# Shaping a nanobody against a TetR regulator

The target is a TetR family transcriptional regulator from Streptomyces.

Target sequence: MGTTATQQSLWDRSRQAVVASIFDTAMRLFAEQGYEATTIAQIAKEAGISQRSLFRYFGTKEDIVCGEQEEHGELLRAAVEAQPAAATPWQALRAGFEALMDAHGSPEQLLEITSLIFGTPSLRARYFQKRLRWQELVLPAVTARMAAGEGPVSEVRAAAVVATVFACVDAATEAWVRSGGRTDLASLYDEALAAVRG

Starting nanobody, numbered sequentially: QVQLQESGGGLVQPGGSLRLSCAASGSIDSINVMGWYRQDPGKGRELVALILRSGLTYYAGSVKGRFTISRDNAKNTVYLEMSSLKPEDTAVYYCNALRLLFGGGALNFWGQGTQVTVSS

Here is the predicted structure of the unmutated complex.
Amino acid sequence: MGTTATQQSLWDRSRQAVVASIFDTAMRLFAEQGYEATTIAQIAKEAGISQRSLFRYFGTKEDIVCGEQEEHGELLRAAVEAQPAAATPWQALRAGFEALMDAHGSPEQLLEITSLIFGTPSLRARYFQKRLRWQELVLPAVTARMAAGEGPVSEVRAAAVVATVFACVDAATEAWVRSGGRTDLASLYDEALAAVRG
Amino acid sequence: QVQLQESGGGLVQPGGSLRLSCAASGSIDSINVMGWYRQDPGKGRELVALILRSGLTYYAGSVKGRFTISRDNAKNTVYLEMSSLKPEDTAVYYCNALRLLFGGGALNFWGQGTQVTVSS
């Protein structure tokens, strides 16, 4: 008689299976026919659900790829917090981004998804909007690291460091995509940061 | 598509130790983060510990120094070593696997939970 003890677990598995099916279906269709040509109606049909049901999981087509979920930002924050105490805020953020990108898997998969985003105007716009949320989530960790090294830190200074690293990472990523993944992403991060810091 | 099997829970006295295990199977190549959450009745799930694919770890403040998360990539298994257990650690512990959807969003896969009870 263990079935009732797993009721929430069955619901969670069912929901996750639907989300995974929608995402995987969408990514396949995007690869086959392009992002712009793929409609919510097509995704729902191919995933075997109604459009109304799909909207319970994703508010827009953009949300399927560039959803506003806190997990990436919280993970970046955790990665920054895990860096050695001696690492500067710049070094900690730089290493945090590298760790997060390593967590995403192979460079080929990362290049494919990033190319889709940067090559699709609506996805690119949504991606940068989402990056603002990540900055908010990581800011306390950066502020704490700066305070430990310098004492009380002005709010604008911590925010400026965070925003600057994000801009450098995004510029480096776009250059990496344009090269078709042939340049080294870590070297591009370092180049972008050096251009700003001096 | 991802299945998580927890084991190792049980009843222990305050100050005792337990080791939780979580074996992952299925479409695990896309899993980016694994970790442990816990839940008291009537409350939301609380993060306990995370381990990233890169090996970086993070702990909630309430367990830092007492709990250790580790991962055996060859077995696709994550462990939570719990020591110096307190009655406040009593909860159902859930294994979590996180598939990051690049650009934003994530899929959370959960195990069925294992009860940890710390009682004198």
């Amino acid at each position: 008689m263990g079935t009732t003890a797993t009721q929430q677990s069955l619901w969670d598995r069912s929901r996750q299976a639907v989300v995974a099916s929608i995402f995987d279906t969408a990514m396949r269709l995007f690869a086959e026919q392009g992002y712009e040509a793929t409609t919510i109606a097509q995704i729902a049909k191919e995933a075997g659900i109604s459009q109304r049901s799909l909207f319970r999981y994703f508010g827009t087509k953009e949300d399927i790829v560039c959803g506003e979920q806190e997990e990436h930002g919280e993970l970046l924050r955790a990665a920054v917090e895990a860096q050695p105490a001696a690492a500067t805020p710049w070094q900690a953020l730089r290493a945090g981004f590298e760790a997060l990108m390593d967590a995403h898997g192979s460079p080929e998969q990362l290049l494919e998804i990033t190319s889709l985003i940067f090559g699709t105007p609506s996805l690119r716009a949504r991606y940068f909007q989402k990056r603002l949320r990540w900055q908010e989530l990581v800011l306390p960790a950066v502020t704490a690291r700066m305070a430990a090294g310098e004492g009380p830190v002005s709010e604008v200074r911590a925010a400026a460091v965070v925003a600057t690293v994000f801009a450098c990472v995004d510029a480096a990523t776009e250059a990496w995509v344009r090269s078709g993944g042939r340049t080294d992403l870590a070297s591009l991060y370092d180049e972008a940061l050096a251009a700003v810091r001096g | 598509q991802v299945q998580l099997q927890e084991s190792g829970g049980g009843l222990v006295q305050p100050g005792g130790s337990l080791r939780l295990s979580c074996a992952a199977s299925g479409s695990i190549d896309s899993i980016n983060v694994m970790g442990w959450y816990r839940q008291d009745p009537g409350k939301g799930r609380e993060l306990v510990a995370l381990i990233l694919r890169s090996g970086l770890t993070y702990y909630a403040g309430s367990v830092k120094g007492r709990f250790t998360i580790s991962r055996d990539n060859a077995k696709n298994t994550v462990y939570l070593e719990m020591s110096s257990l307190k009655p406040e650690d009593t909860a159902v512990y859930y294994c979590n696997a996180l598939r990051l959807l690049f650009g934003g969003g994530a899929l959370n896969f959960w195990g069925q939970g294992t009860q940890v009870t710390v009682s004198s």

All structures and binding outcomes here are computed predictions, not measurements.

## CDR3 and its surroundings

Problem: Is F102L/G105S/F109Y affinity-maturing? Binder Phe102 lies against target His104 and Ile113, the binder's Gly105 backbone hydrogen-bonds to target His72, and Phe109 grazes target Gln16.

Solution: No, predicted affinity stays about flat, and the starting design remains the parent. Leu102 keeps both partners and adds target Gln109 and Leu110, while Ser105 bonds to target Gly67 and Glu68, perhaps an even trade overall.

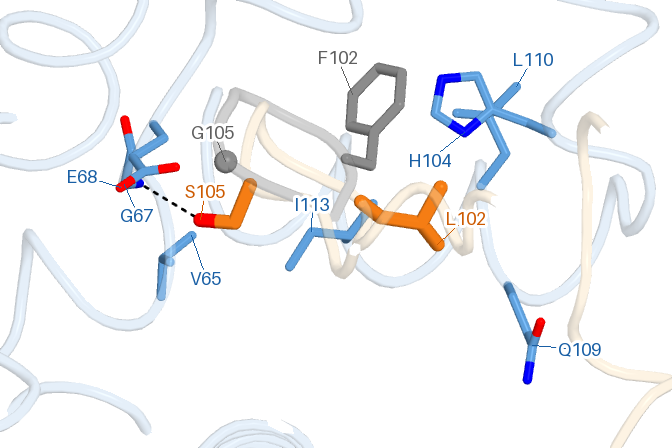
F102L/G105S near target Gly67 and Ile113, with old side chains gray, new ones orange and target residues blue. These views use one predicted model apiece and draw its polar contacts as dashes; a bond that most other predictions lack is treated as absent in the text.

Problem: Should we prioritize L100V/A106P/F109I? Binder Leu100 nestles among target His72, Leu75 and His104, Ala106 meets target Glu71, and Phe109 grazes target Gln16.

Solution: No, predicted binding falls sharply. No reliable pose emerges; proline may distort the loop, or valine may lack reach.

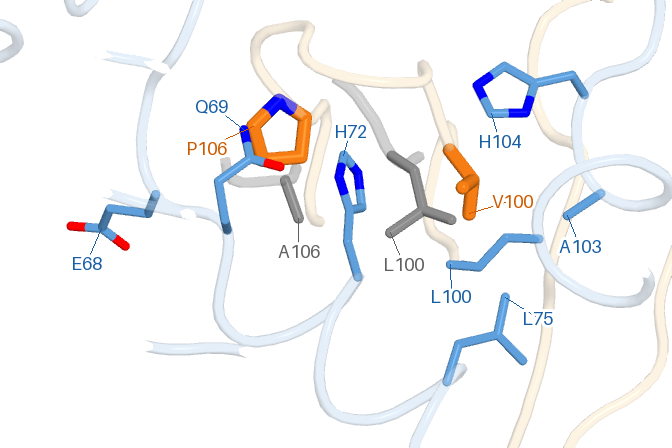
L100V/A106P near target His72, Leu75 and His104.

Problem: Any penalty from D29S/L101F/A106S? Binder Asp29 has no steady partner, Leu101 touches target Phe23 and bonds through its backbone to His72, and Ala106 meets target Glu71.

Solution: None; the prediction is a bonus, and this becomes the parent. Those contacts persist, Phe101 adds target Val19, and binder Phe102 gains target Tyr127. The new ring plausibly covers more hydrophobic surface, though this round isolates no mutation.

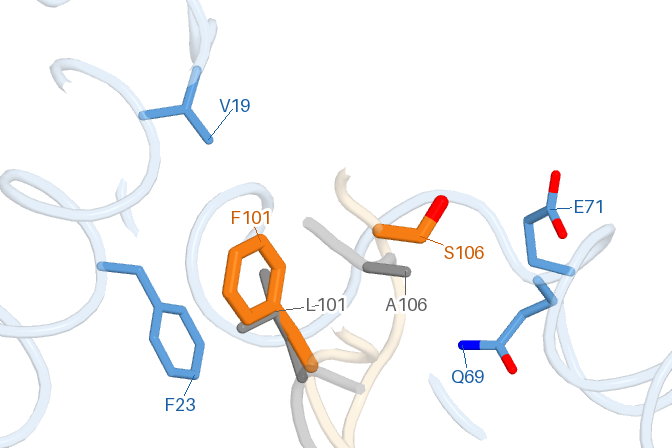
L101F/A106S near target Val19, Phe23 and Glu71.

Problem: Does L100T/F101Y/F109T improve binding, or is it a liability? On the target, Leu100 contacts Glu71, His72 and His104; Phe101 contacts Val19, Phe23 and His72; and Phe109 contacts Gln16.

Solution: It is a large predicted liability. The pose is uncertain, but three added hydroxyl groups may be costly to bury.

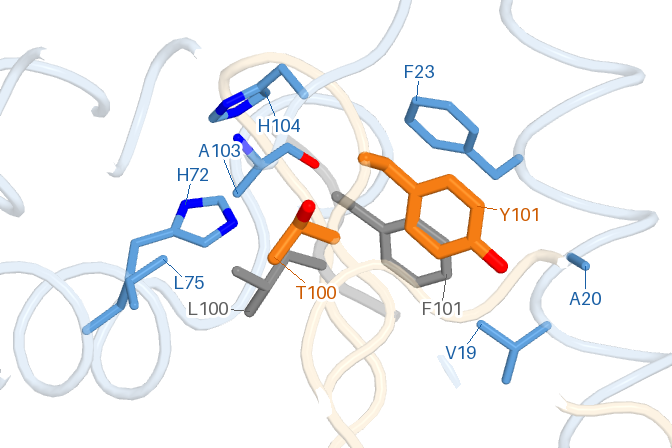
L100T/F101Y near target Phe23 and His72.

Problem: Does binding survive L98F/F101L/F102R intact? Binder Leu98 meets target Glu71, Phe101 covers target Val19 and Phe23, and Phe102 sits among target residues including Leu110, Ile113 and Tyr127.

Solution: No, it is predicted to weaken greatly. With no dependable pose, arginine's charge in greasy surroundings is only a suspect.

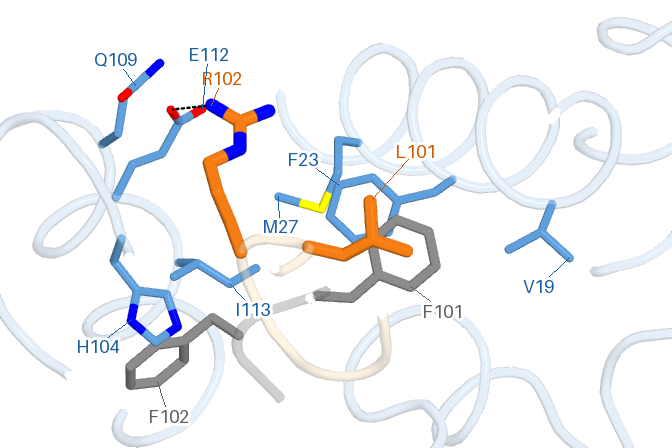
F101L/F102R near target Phe23 and Ile113.

Problem: Would L107K count as affinity maturation? Binder Leu107 rests on target Gln16, Val19 and Ala20.

Solution: No, it severely erodes predicted affinity. No convincing pose results; this largely nonpolar helix face probably accommodates a charge poorly.

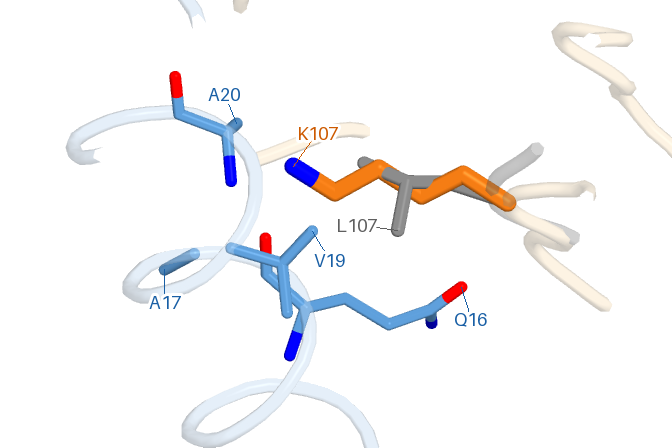
L107K laid onto the parent's pose, beside target Gln16, Val19 and Ala20.

## CDR2 and CDR1

Problem: Does Y58I deserve priority? Binder Tyr58 leans on target Ala78 and Glu81, hydrogen-bonding to the latter.

Solution: Yes, predicted binding rises, making this the parent. Ile58 covers target Ala78 and Ala79, while binder Leu52, Arg53 and Lys64 gain contacts. A compact side chain may let CDR2 settle against these small alanines, outweighing the lost hydrogen bond.

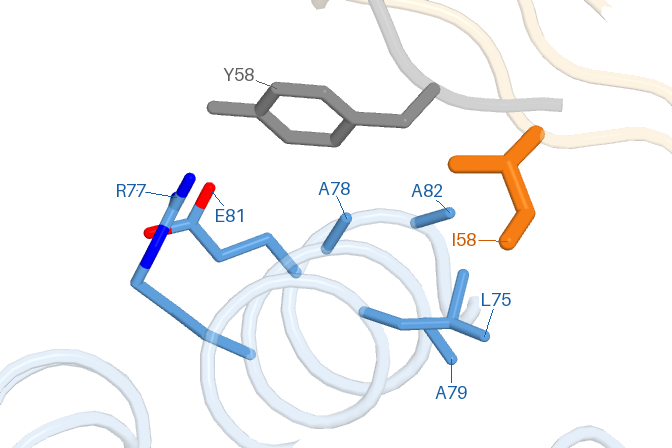
Y58I near target Ala78, Ala79 and Glu81.

Problem: Is there a penalty for N32F? Binder Asn32 touches target Ala103 and hydrogen-bonds to its backbone.

Solution: Yes, a heavy predicted one. Phe32 finds no steady partner, and binder Leu52 and Ser106 lose contacts. Asparagine's amide probably supplies an anchor that a ring cannot.

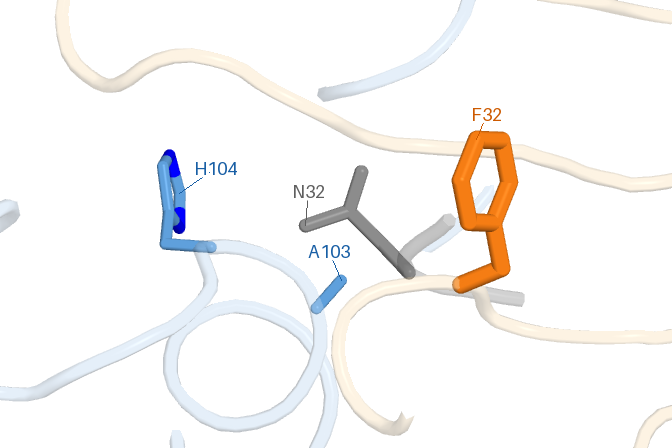
N32F near target Ala103 and His104.

## The CDR3 tip and supporting loops

Problem: Is G103V an improvement or a liability? Binder Gly103 makes backbone hydrogen bonds to target Gly67 and Gln69.

Solution: A serious liability, as modelled. Val103 reaches target Ile117 and Tyr127 but loses the Gly67 bond. Branching beside the backbone may strain the loop for too little packing in return.

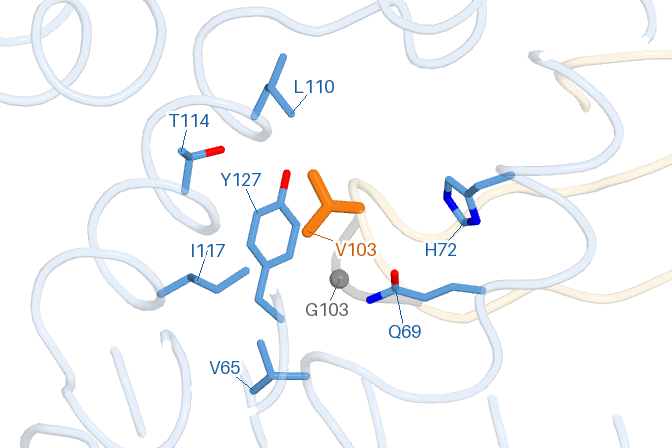
G103V near target Gln69, Ile117 and Tyr127.

Problem: Does binding withstand R53Y/I58F/S106K? Binder Arg53 touches target Gly105, Ile58 covers target Ala78 and Ala79, and Ser106 meets target Glu71.

Solution: No, predicted binding weakens sharply. Tyr53 only brushes target Asp102, Phe58 adds target Leu75 and Ala82, and Lys106 forms a salt bridge with Glu71. Losses elsewhere, including binder Arg99's bridge to target Asp24, may outweigh the gains.

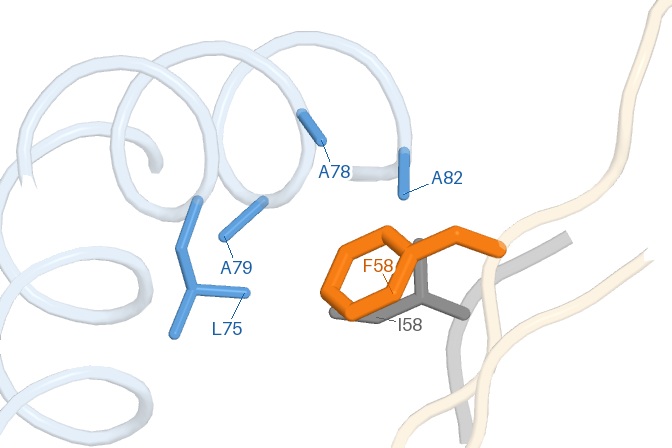
I58F near target Leu75, Ala78, Ala79 and Ala82.

Problem: Does L98M/F101L/N108D mature affinity? Binder Leu98 meets target Glu71, Phe101 contacts target Phe23 and His72, and Asn108's backbone bonds to target Gln16.

Solution: No, computed affinity erodes badly. The pose shifts: Met98 disengages, Leu101 keeps only the His72 bond, and Asp108 merely skims target Arg13 and Gln16. Several supports seem to fail together.

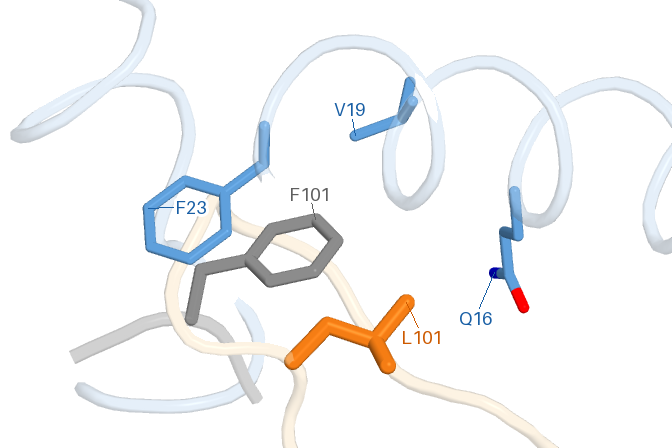
F101L near target Val19 and Phe23.

Problem: Should V33Y/L100N/F109E be a priority? Binder Val33 grazes target Leu75, Leu100 contacts target Glu71, His72 and His104, and Phe109 brushes target Gln16.

Solution: No, expected binding falls steeply. In a shifted pose, Tyr33 meets target Leu75 and Ala103, Asn100 leaves its site, and binder Phe101 abandons target Phe23. Every round replacing binder Leu100 has fared badly, suggesting a hydrophobic anchor, though none changed it alone.

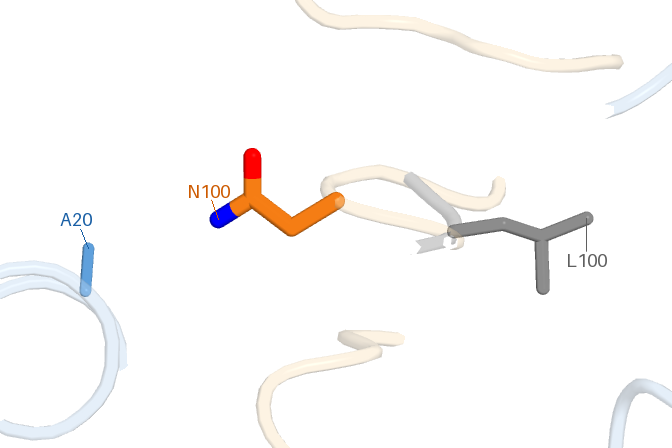
L100N near target Ala20, with the parent laid onto the new pose.

Problem: Any binding penalty from G103S? The binder's Gly103 backbone bonds to target Gly67 and Gln69.

Solution: Yes, a large one is predicted. Ser103 touches target Ile117 but loses both bonds, apparently burying too little to compensate.

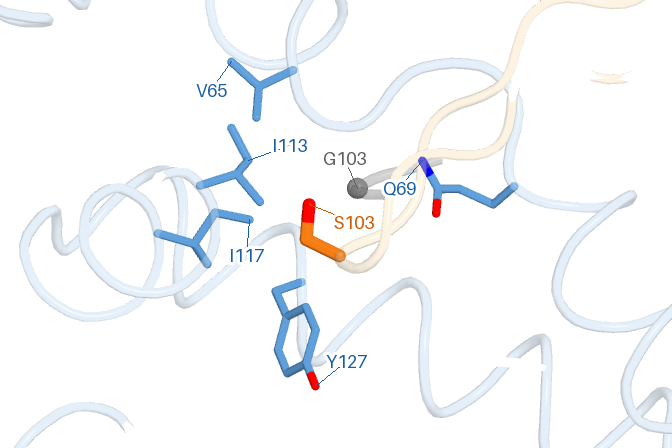
G103S near target Gln69 and Ile117.

Problem: Does G103W help binding, or is it a liability? Again, binder Gly103 offers backbone bonds to target Gly67 and Gln69.

Solution: It improves predicted binding and joins the parent. Trp103 keeps both bonds, adds one to target Thr114, and fills a pocket whose lining includes target Met101, Leu110, Ile117, Tyr127 and Trp134. The indole seems large enough to fill space that valine and serine cannot, so failures with small residues need not rule out a big one.

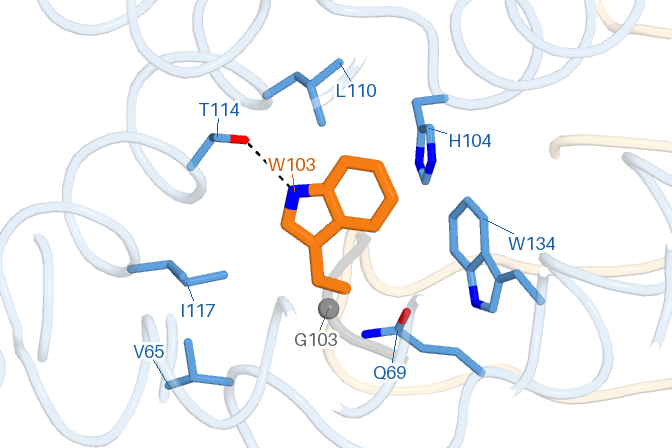
G103W near target Leu110, Thr114, Ile117 and Trp134.

Problem: Does binding come through V33E/R99P/F102L intact? Binder Val33 skims target Leu75 and Ala103, Arg99 pairs with target Asp24, and Phe102 lies against target Gln109, Leu110 and Ile113.

Solution: No, modelled binding drops greatly. No trustworthy pose remains. Proline cannot form the salt bridge, and F102L appeared earlier in a neutral combination, so suspicion leans toward R99P or V33E.

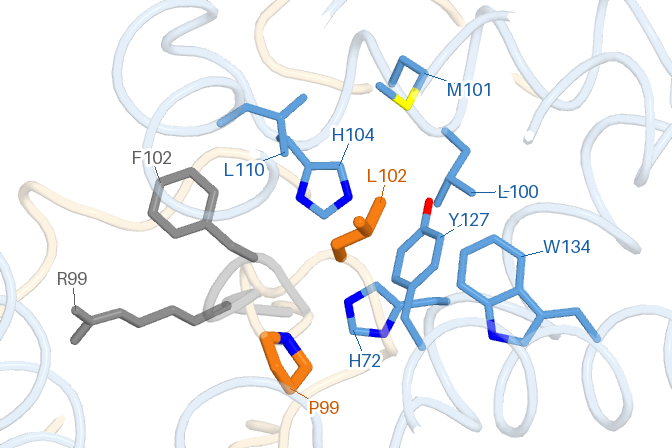
R99P/F102L laid onto the parent's pose, near target His72, Leu110 and Tyr127.

## The CDR2 face

Problem: Is I58F alone affinity-maturing? Binder Ile58 covers target Ala78 and Ala79.

Solution: No, it erodes predicted affinity. Phe58 trades target Ala78 for Ala82 and Ala99, and binder Leu52 loses target Asp102. Like tyrosine, it may be too bulky to seat well.

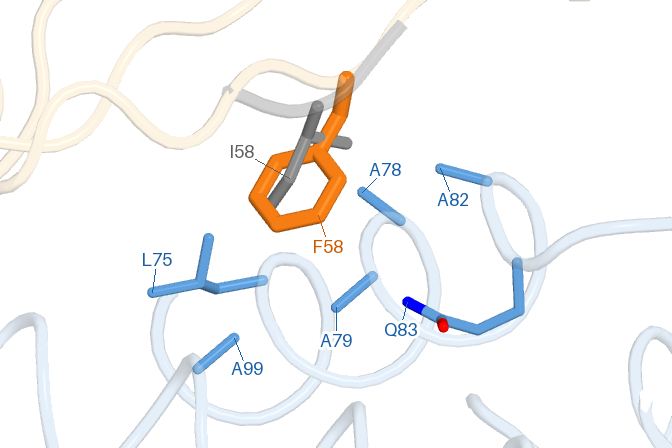
I58F near target Ala79, Ala82 and Ala99.

Problem: Should we prioritize making L52M? Binder Leu52 rests against target Ala99, Asp102 and Ala103.

Solution: There is no particular reason; predicted binding is about unchanged, so the parent stays. Met52 exchanges target Asp102 for Leu75, plausibly equivalent packing.

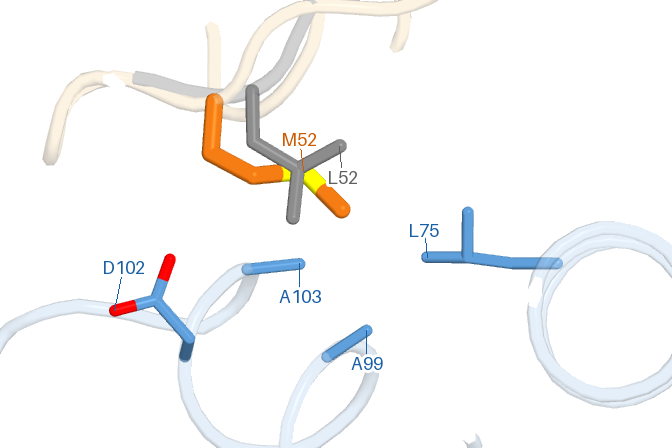
L52M near target Leu75, Ala99 and Ala103.

Problem: Does Y59I carry a penalty? Binder Tyr59 only brushes target Ala82.

Solution: None is predicted, and no bonus either, so the parent stands. Ile59 is equally peripheral, which probably explains the indifference.

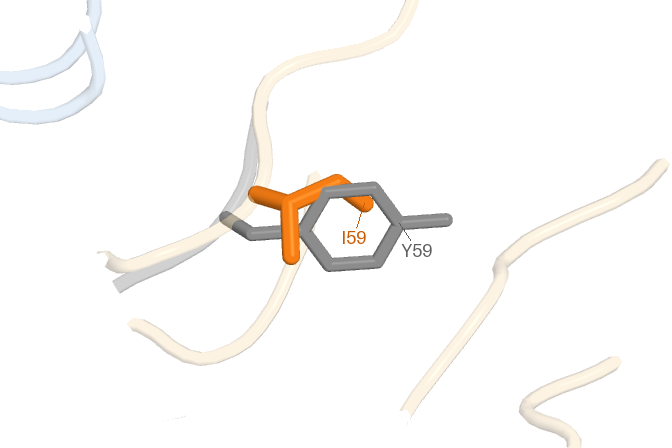
Y59I, with no target residue close enough to draw.

## The whole interface

The best design carries D29S/Y58I/L101F/G103W/A106S and is predicted to bind far better than the start, with a confidently modelled interface.

Final sequence: QVQLQESGGGLVQPGGSLRLSCAASGSISSINVMGWYRQDPGKGRELVALILRSGLTIYAGSVKGRFTISRDNAKNTVYLEMSSLKPEDTAVYYCNALRLFFWGGSLNFWGQGTQVTVSS

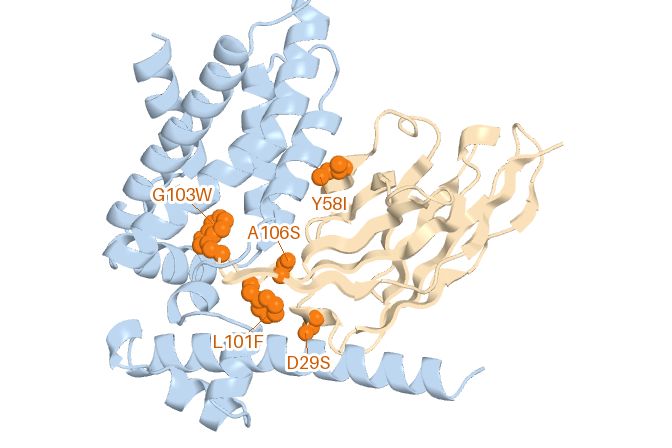
The final complex, with the target pale blue, the binder pale orange and mutated side chains as orange spheres.

The predictions favor a hydrophobic CDR3 held by polar anchors. Binder Trp103 fills the pocket around target Ile117 and Trp134 while preserving its backbone bonds, and binder Leu107 covers target Val19. Combined mutations suggest also keeping binder Leu100, Phe101 and Phe102 nonpolar, and retaining Arg99 opposite target Asp24.

Outside CDR3, they favor compact binder Ile58 against the target's alanines and Asn32 bonded to the target backbone. Binder position 52 tolerates methionine, and 59 tolerates isoleucine. They disfavor lysine at 107, valine or serine at 103, phenylalanine at 32 and aromatic rings at 58, and they warn against new contacts bought at the expense of existing anchors.